User: The target is the DUF3343 domain-containing protein from Tissierellia.

Target sequence: MREEKYYIVILESKNHAVQLIYILENLGYKRFRLISAPCQIRAGCDFGIEFKNLSDLKIIKNETNRLNTKIKGIYSIERKNKKKIIRKLNHLI

Starting nanobody: EVQLVESGGGVVQPGGSLRLSCAASGFTVSSYSMSWVRQAPGKGPEWVSAIFKVTERTYYADSVKGRFTISRDNSKNTLYLQMNSLRPEDTALYYCAKDYPPLLLGQGGISSQGTLVTVSS

Predicted structure:
Amino acid sequence: MREEKYYIVILESKNHAVQLIYILENLGYKRFRLISAPCQIRAGCDFGIEFKNLSDLKIIKNETNRLNTKIKGIYSIERKNKKKIIRKLNHLI
Amino acid sequence: EVQLVESGGGVVQPGGSLRLSCAASGFTVSSYSMSWVRQAPGKGPEWVSAIFKVTERTYYADSVKGRFTISRDNSKNTLYLQMNSLRPEDTALYYCAKDYPPLLLGQGGISSQGTLVTVSS
């Protein structure tokens, strides 16, 4: 059974991820979070944008385009029975 | 006129603590997201921490997470950075900024003088 599922978008740089969370907060969105990307996704810690509804990816794409930067990766993370399952969703870029 | 004045820097031994202050005038700090940025000698600027206006969430660069705490005191219109367990690599000129600092995107200079933190034996 699904216990918890969320998504992470990784941008080209830490600075772009920081800028994006500022933009999303200034637009009034409260459901996005800046997080440290899990080490399983990338060597060295980077930032990602966490969100829970895949339909919100459209908002992230629009604002990423306005920043003239690119999404480097999209992942789903699901915790099921104490196991973390990570899937790469880069076909959605 | 919007002004940000940083203070609280100094020379400290590794493992020590400092609290930086950023006194704001011309705007209310609680009405904006606020950030700390640092620049080590010979290096580019590095985002350190932010506190957001709406959610009041705090965020930290991985290099400082668990050691630094951003906060603000609305009655004093002042932003703070509590820095604990300081390391030599924390040596830098520290700046606060209203909103996202444009310096991180190469968009110009810092509007304040900053406060120097030196961590050395």

All structures and binding effects discussed here, however plausible, are computed rather than measured.

What happens with R57Q and Y100L in the nanobody?

Advisor: Predicted binding is far weaker, so the starting design remains the incumbent, the best so far. Binder Arg57 forms a salt bridge with target Glu25 and hydrogen bonds to the target backbone at Lys30 and Phe32. Binder Tyr100 lies against target Val18, Gln19 and Tyr22. The mutant has no reliable pose, and either substitution could be responsible.

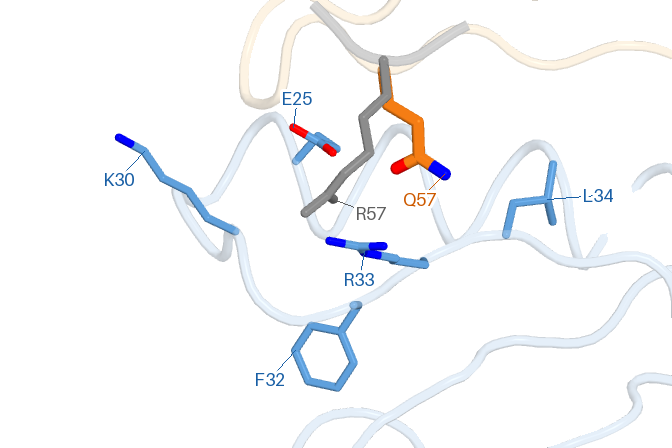
R57Q on the incumbent's pose, with the old side chain gray, the new one orange, and target residues, including Glu25, Lys30 and Phe32, blue. Here and below, any dashes link polar atoms that lie close in one sampled model; the description keeps to bonds found in a majority of the models.

User: What about V54L?

Advisor: It is predicted to improve binding and gives a new incumbent. Valine touches only target Lys30, while the longer leucine also reaches Glu25 and Gly28, and its backbone hydrogen-bonds to Glu25. That reach probably outweighs the packing lost at binder Ala50 and Leu105.

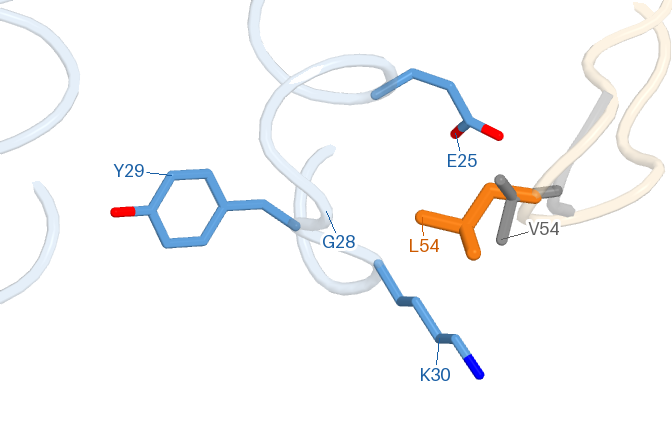
V54L beside target Glu25, Gly28 and Lys30.

User: And F52S with K53D?

Advisor: The pair is predicted to impair binding severely, leaving no dependable pose. Binder Phe52 rests on target Ile21, Tyr22 and Glu25, while binder Lys53 grazes Glu25. Serine may be too small, and aspartate may repel the glutamate.

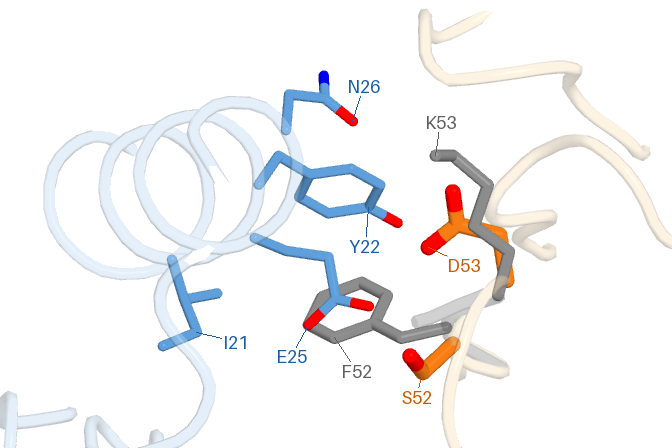
F52S and K53D on the incumbent's pose, near target Ile21, Tyr22 and Glu25.

User: How do A50F and R57W fare?

Advisor: Predicted binding is much weaker, and the mutant cannot be placed with confidence. Binder Ala50 only brushes target Tyr22, but phenylalanine may crowd it. Tryptophan probably cannot reproduce arginine's hydrogen bonds to the target backbone.

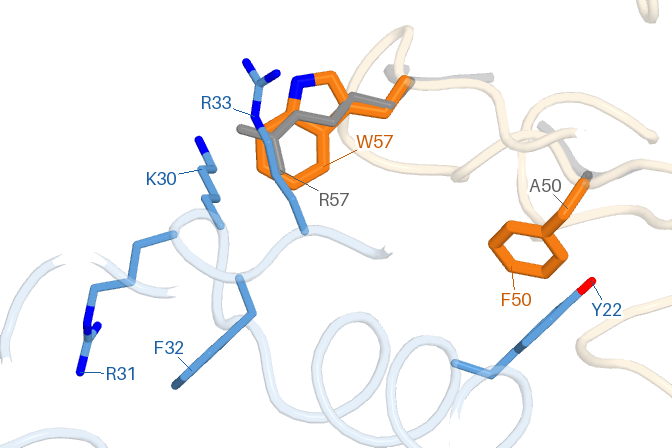
A50F and R57W on the incumbent's pose, near target Tyr22, Lys30 and Phe32.

User: What does P101K do?

Advisor: It is predicted to diminish binding sharply, with no reliable pose. Binder Pro101 hardly meets target Tyr22, so contacts don't explain this. Proline's rigidity may shape the loop carrying binder Tyr100.

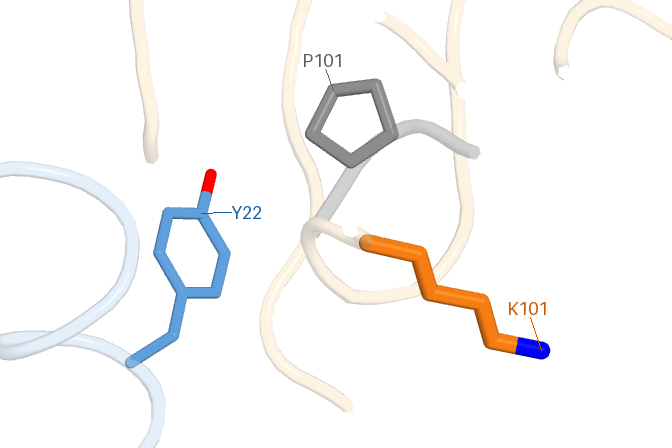
P101K on the incumbent's pose, near target Tyr22.

User: And T55V?

Advisor: Predicted binding is weaker. Valine keeps threonine's contact with target Lys30, but both hydrogen bonds to target Glu25 disappear. The two side chains have similar shapes, so the hydroxyl probably matters, and a new backbone bond from binder Lys53 to that glutamate apparently cannot compensate.

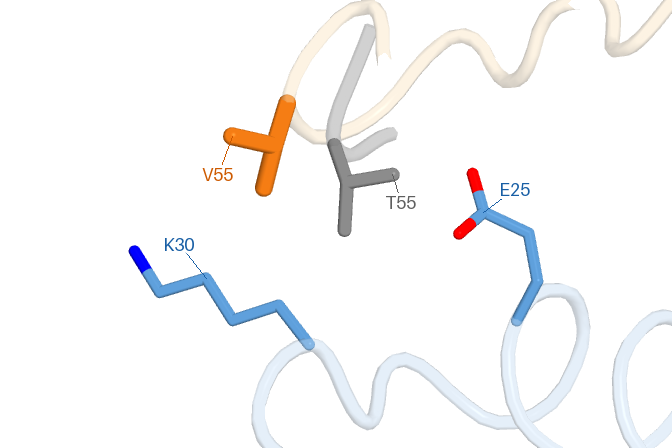
T55V beside target Glu25 and Lys30.

User: What about F52W with R57K?

Advisor: Together they are predicted to impair binding greatly, and no trustworthy pose emerges. Tryptophan may overfill phenylalanine's place against target Ile21, Tyr22 and Glu25. Lysine keeps the charge but lacks arginine's branched tip, which can bridge neighbouring backbone carbonyls.

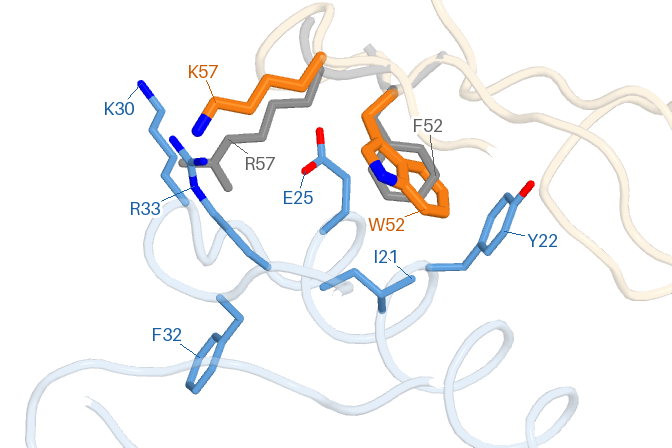
F52W and R57K on the incumbent's pose, near target Tyr22, Glu25, Lys30 and Phe32.

User: And R57Y alone?

Advisor: Predicted binding is far weaker, and the pose is uncertain. Binder Arg57 thus appears valuable despite the nearby positive charge of target Arg33. A stiff tyrosine ring probably cannot replace its bonds to the backbone of target Lys30 and Phe32.

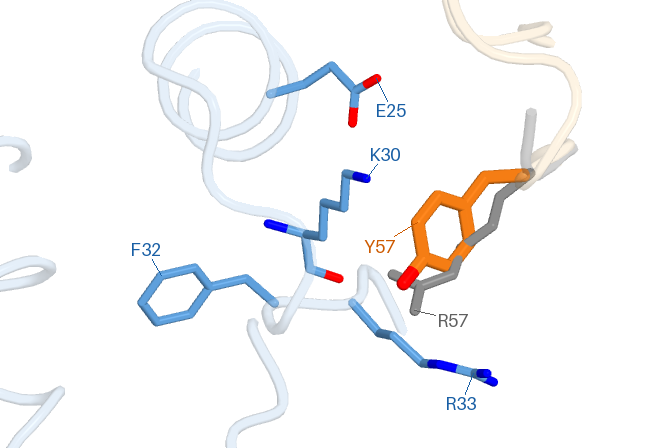
R57Y on the incumbent's pose, near target Lys30, Phe32 and Arg33.

User: What comes of T55R with L105W?

Advisor: A steep fall in binding is predicted, without a credible pose. Arginine removes the threonine hydroxyl that bonds to target Glu25, while tryptophan adds bulk where leucine skims target Gln19. Their effects cannot be separated here.

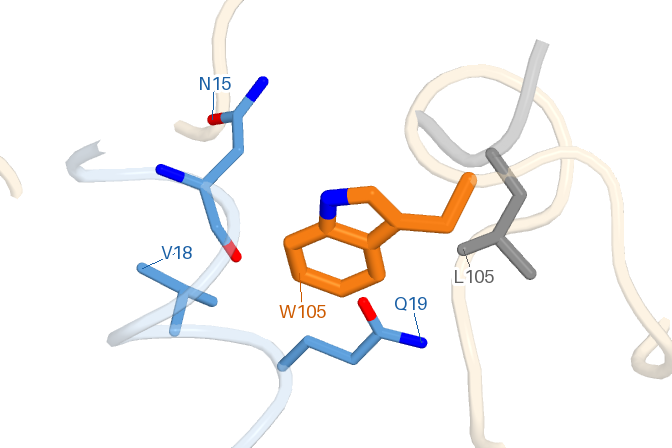
L105W on the incumbent's pose, near target Asn15, Val18 and Gln19.

User: How about Y59L and Y100T?

Advisor: They are predicted to diminish binding greatly. Binder Tyr59 leans on target Leu34, and binder Tyr100 covers the target helix while bonding to its backbone at Asn15. Smaller side chains probably fall short, though the mutant's pose is too uncertain to tell.

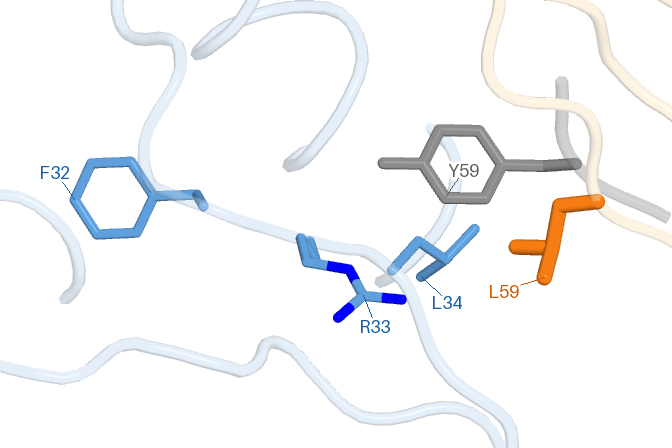
Y59L beside target Phe32, Arg33 and Leu34.

User: What about M34Y with F52M?

Advisor: Predicted binding is stronger, making this mutant the incumbent. Binder residue 34 goes from grazing target Tyr22 to bonding with it through its own backbone. Binder Met52 keeps target Tyr22 and Glu25 but gives up Ile21, which binder Tyr59 now touches, and binder Ala50 regains target Tyr22. Flexible methionine may let its neighbours settle, but neither substitution is tested alone.

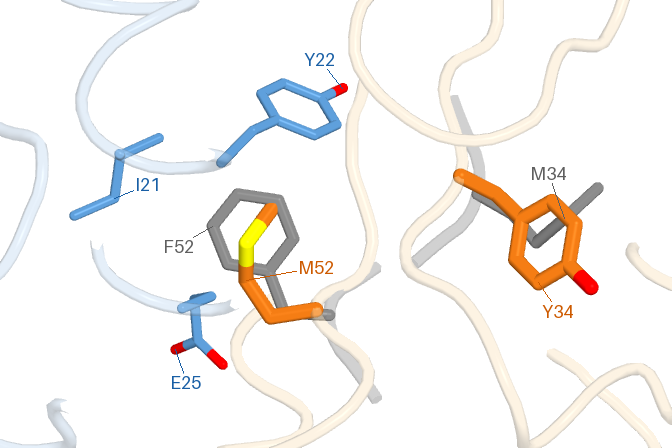
M34Y and F52M beside target Ile21, Tyr22 and Glu25.

User: And L54I?

Advisor: This substitution is predicted to impair binding. Isoleucine retains target Lys30 but loses Gly28 and the backbone hydrogen bond to Glu25. Like valine, it branches next to the backbone, a shape that seems less suitable here.

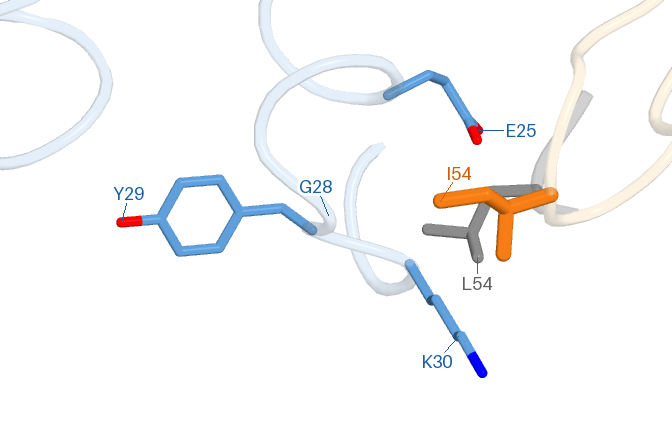
L54I beside target Glu25, Gly28 and Lys30.

User: What do R57G and L104G do?

Advisor: Predicted binding is weaker. Neither glycine holds a steady contact, so arginine's bonds to the target backbone vanish, as does leucine's faint touch on target Asn15. Binder Tyr100 shifts from target Asn15 and Val18 toward Ile23 and Asn26, which may cushion the loss.

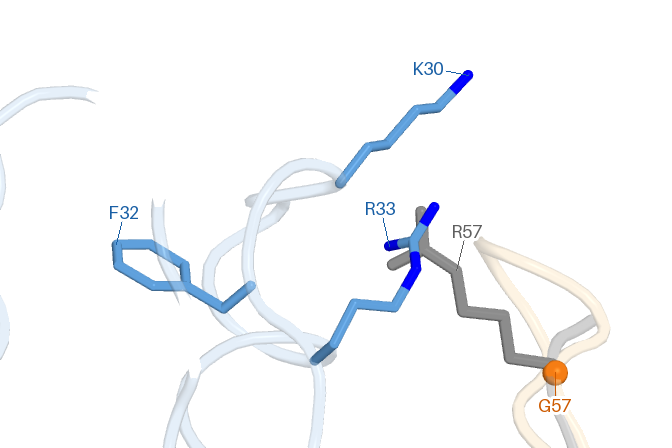
R57G beside target Lys30, Phe32 and Arg33.

User: How does S35N with L105Y fare?

Advisor: It is predicted to diminish binding substantially. Binder Ser35 hydrogen-bonds to target Tyr22, whereas asparagine makes no lasting contact, and binder Trp47, Asp99 and Tyr100 also lose hydrogen bonds. Binder residue 105 scarcely reaches target Gln19 either way, so S35N is the likelier cause, though unproven.

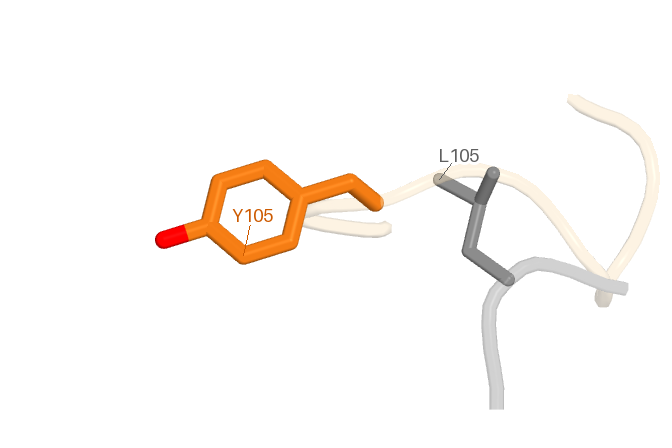
L105Y with the incumbent laid onto the mutant's pose, and no target residue near enough to draw.

User: And Y59I with D99S?

Advisor: Predicted binding is much weaker, with no convincing pose. Binder Tyr59 spans target Ile21 and Leu34, and binder Asp99 hydrogen-bonds to target Asn26. Either replacement may be too short.

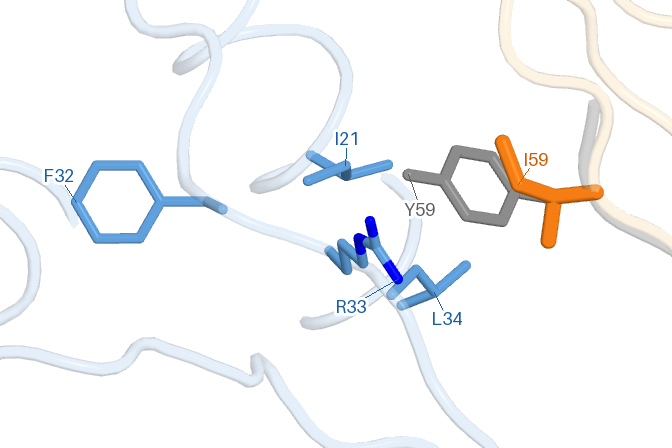
Y59I on the incumbent's pose, near target Ile21 and Leu34.

User: What about D99A and Y100L?

Advisor: They are predicted to impair binding heavily. Alanine trades the hydrogen bond to target Asn26 for contact with Tyr22. Leucine merely grazes that target residue, losing tyrosine's broad packing on the helix and its bond to target Asn15. Both losses may contribute.

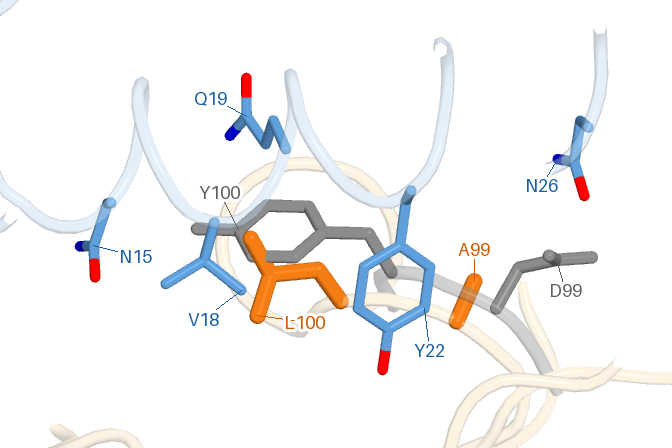
D99A and Y100L beside target Asn15, Tyr22 and Asn26.

User: What happens with Y34M and K53W?

Advisor: The pair is predicted to boost binding, and this mutant becomes the incumbent. Where lysine hardly touches the target, binder Trp53 hydrogen-bonds to target Asn26 and the Glu25 backbone. Restoring binder Met34 gives up a backbone bond to target Tyr22, so the contacts point to tryptophan, although its effect is not isolated.

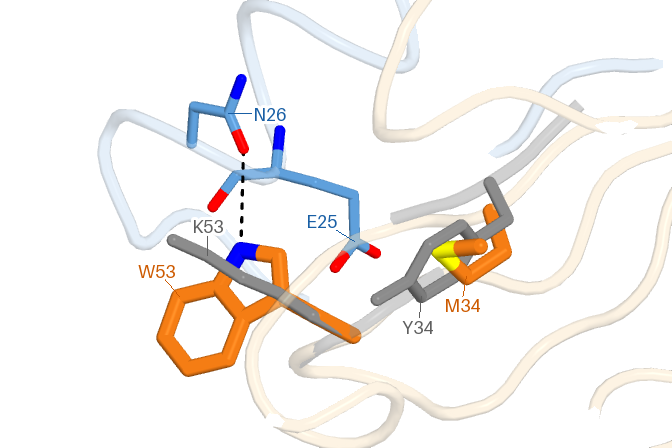
K53W and Y34M with target Glu25 and Asn26.

User: And L54I with T55R?

Advisor: Predicted binding is far weaker. Both positions lose their hydrogen bonds to target Glu25, as does binder Trp53. Isoleucine just brushes target Lys30, and arginine finds no stable partner. L54I alone costs less in an earlier incumbent, suggesting that T55R adds harm.

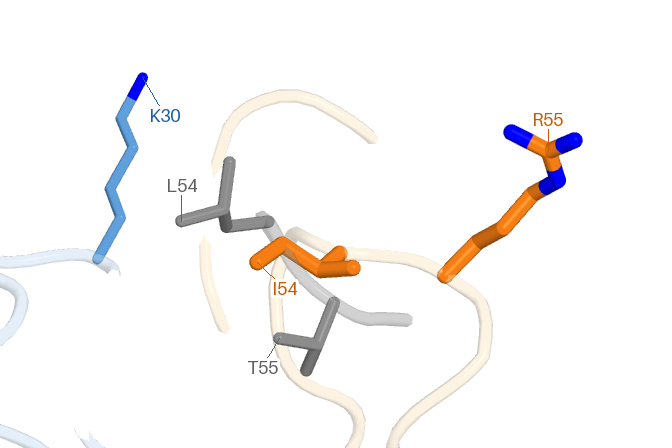
L54I and T55R near target Lys30, with the incumbent laid onto the mutant's pose.

User: Which design is best overall, and what does this target want?

Advisor: The incumbent carrying F52M, K53W and V54L ranks best, with far stronger predicted binding than the start.

Its sequence: EVQLVESGGGVVQPGGSLRLSCAASGFTVSSYSMSWVRQAPGKGPEWVSAIMWLTERTYYADSVKGRFTISRDNSKNTLYLQMNSLRPEDTALYYCAKDYPPLLLGQGGISSQGTLVTVSS

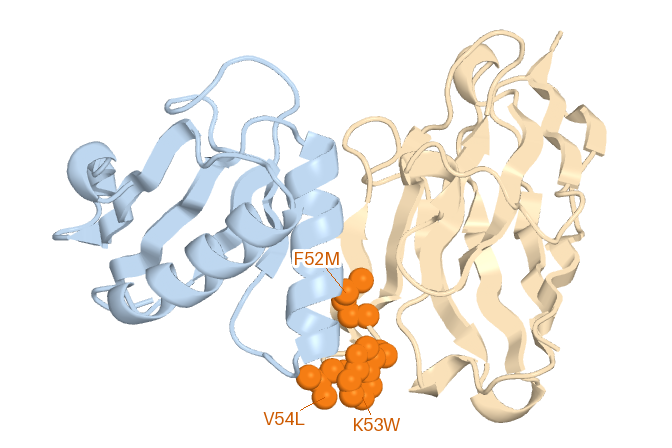
The final complex, with the target pale blue, the binder pale orange and side chains that differ from the start as orange spheres.

The predictions favor a binder loop fitted around target Glu25, with flexible Met52, aromatic Trp53, leucine at 54 and the hydroxyl of Thr55. They favor binder Arg57 for bonding to the backbone of target Lys30 and Phe32, binder Tyr59 against target Ile21 and Leu34, and binder Tyr100 along the target helix. Binder Ser35 and Trp47 supply hydrogen bonds to target Tyr22, and binder Asp99 to target Asn26.

Single substitutions in the binder argue against valine or isoleucine at 54, valine at 55, tyrosine at 57 and lysine in place of Pro101. Paired ones suggest, less firmly, avoiding serine or tryptophan at 52, asparagine at 35, arginine at 55, other replacements for Arg57, and smaller side chains at 59, 99 and 100.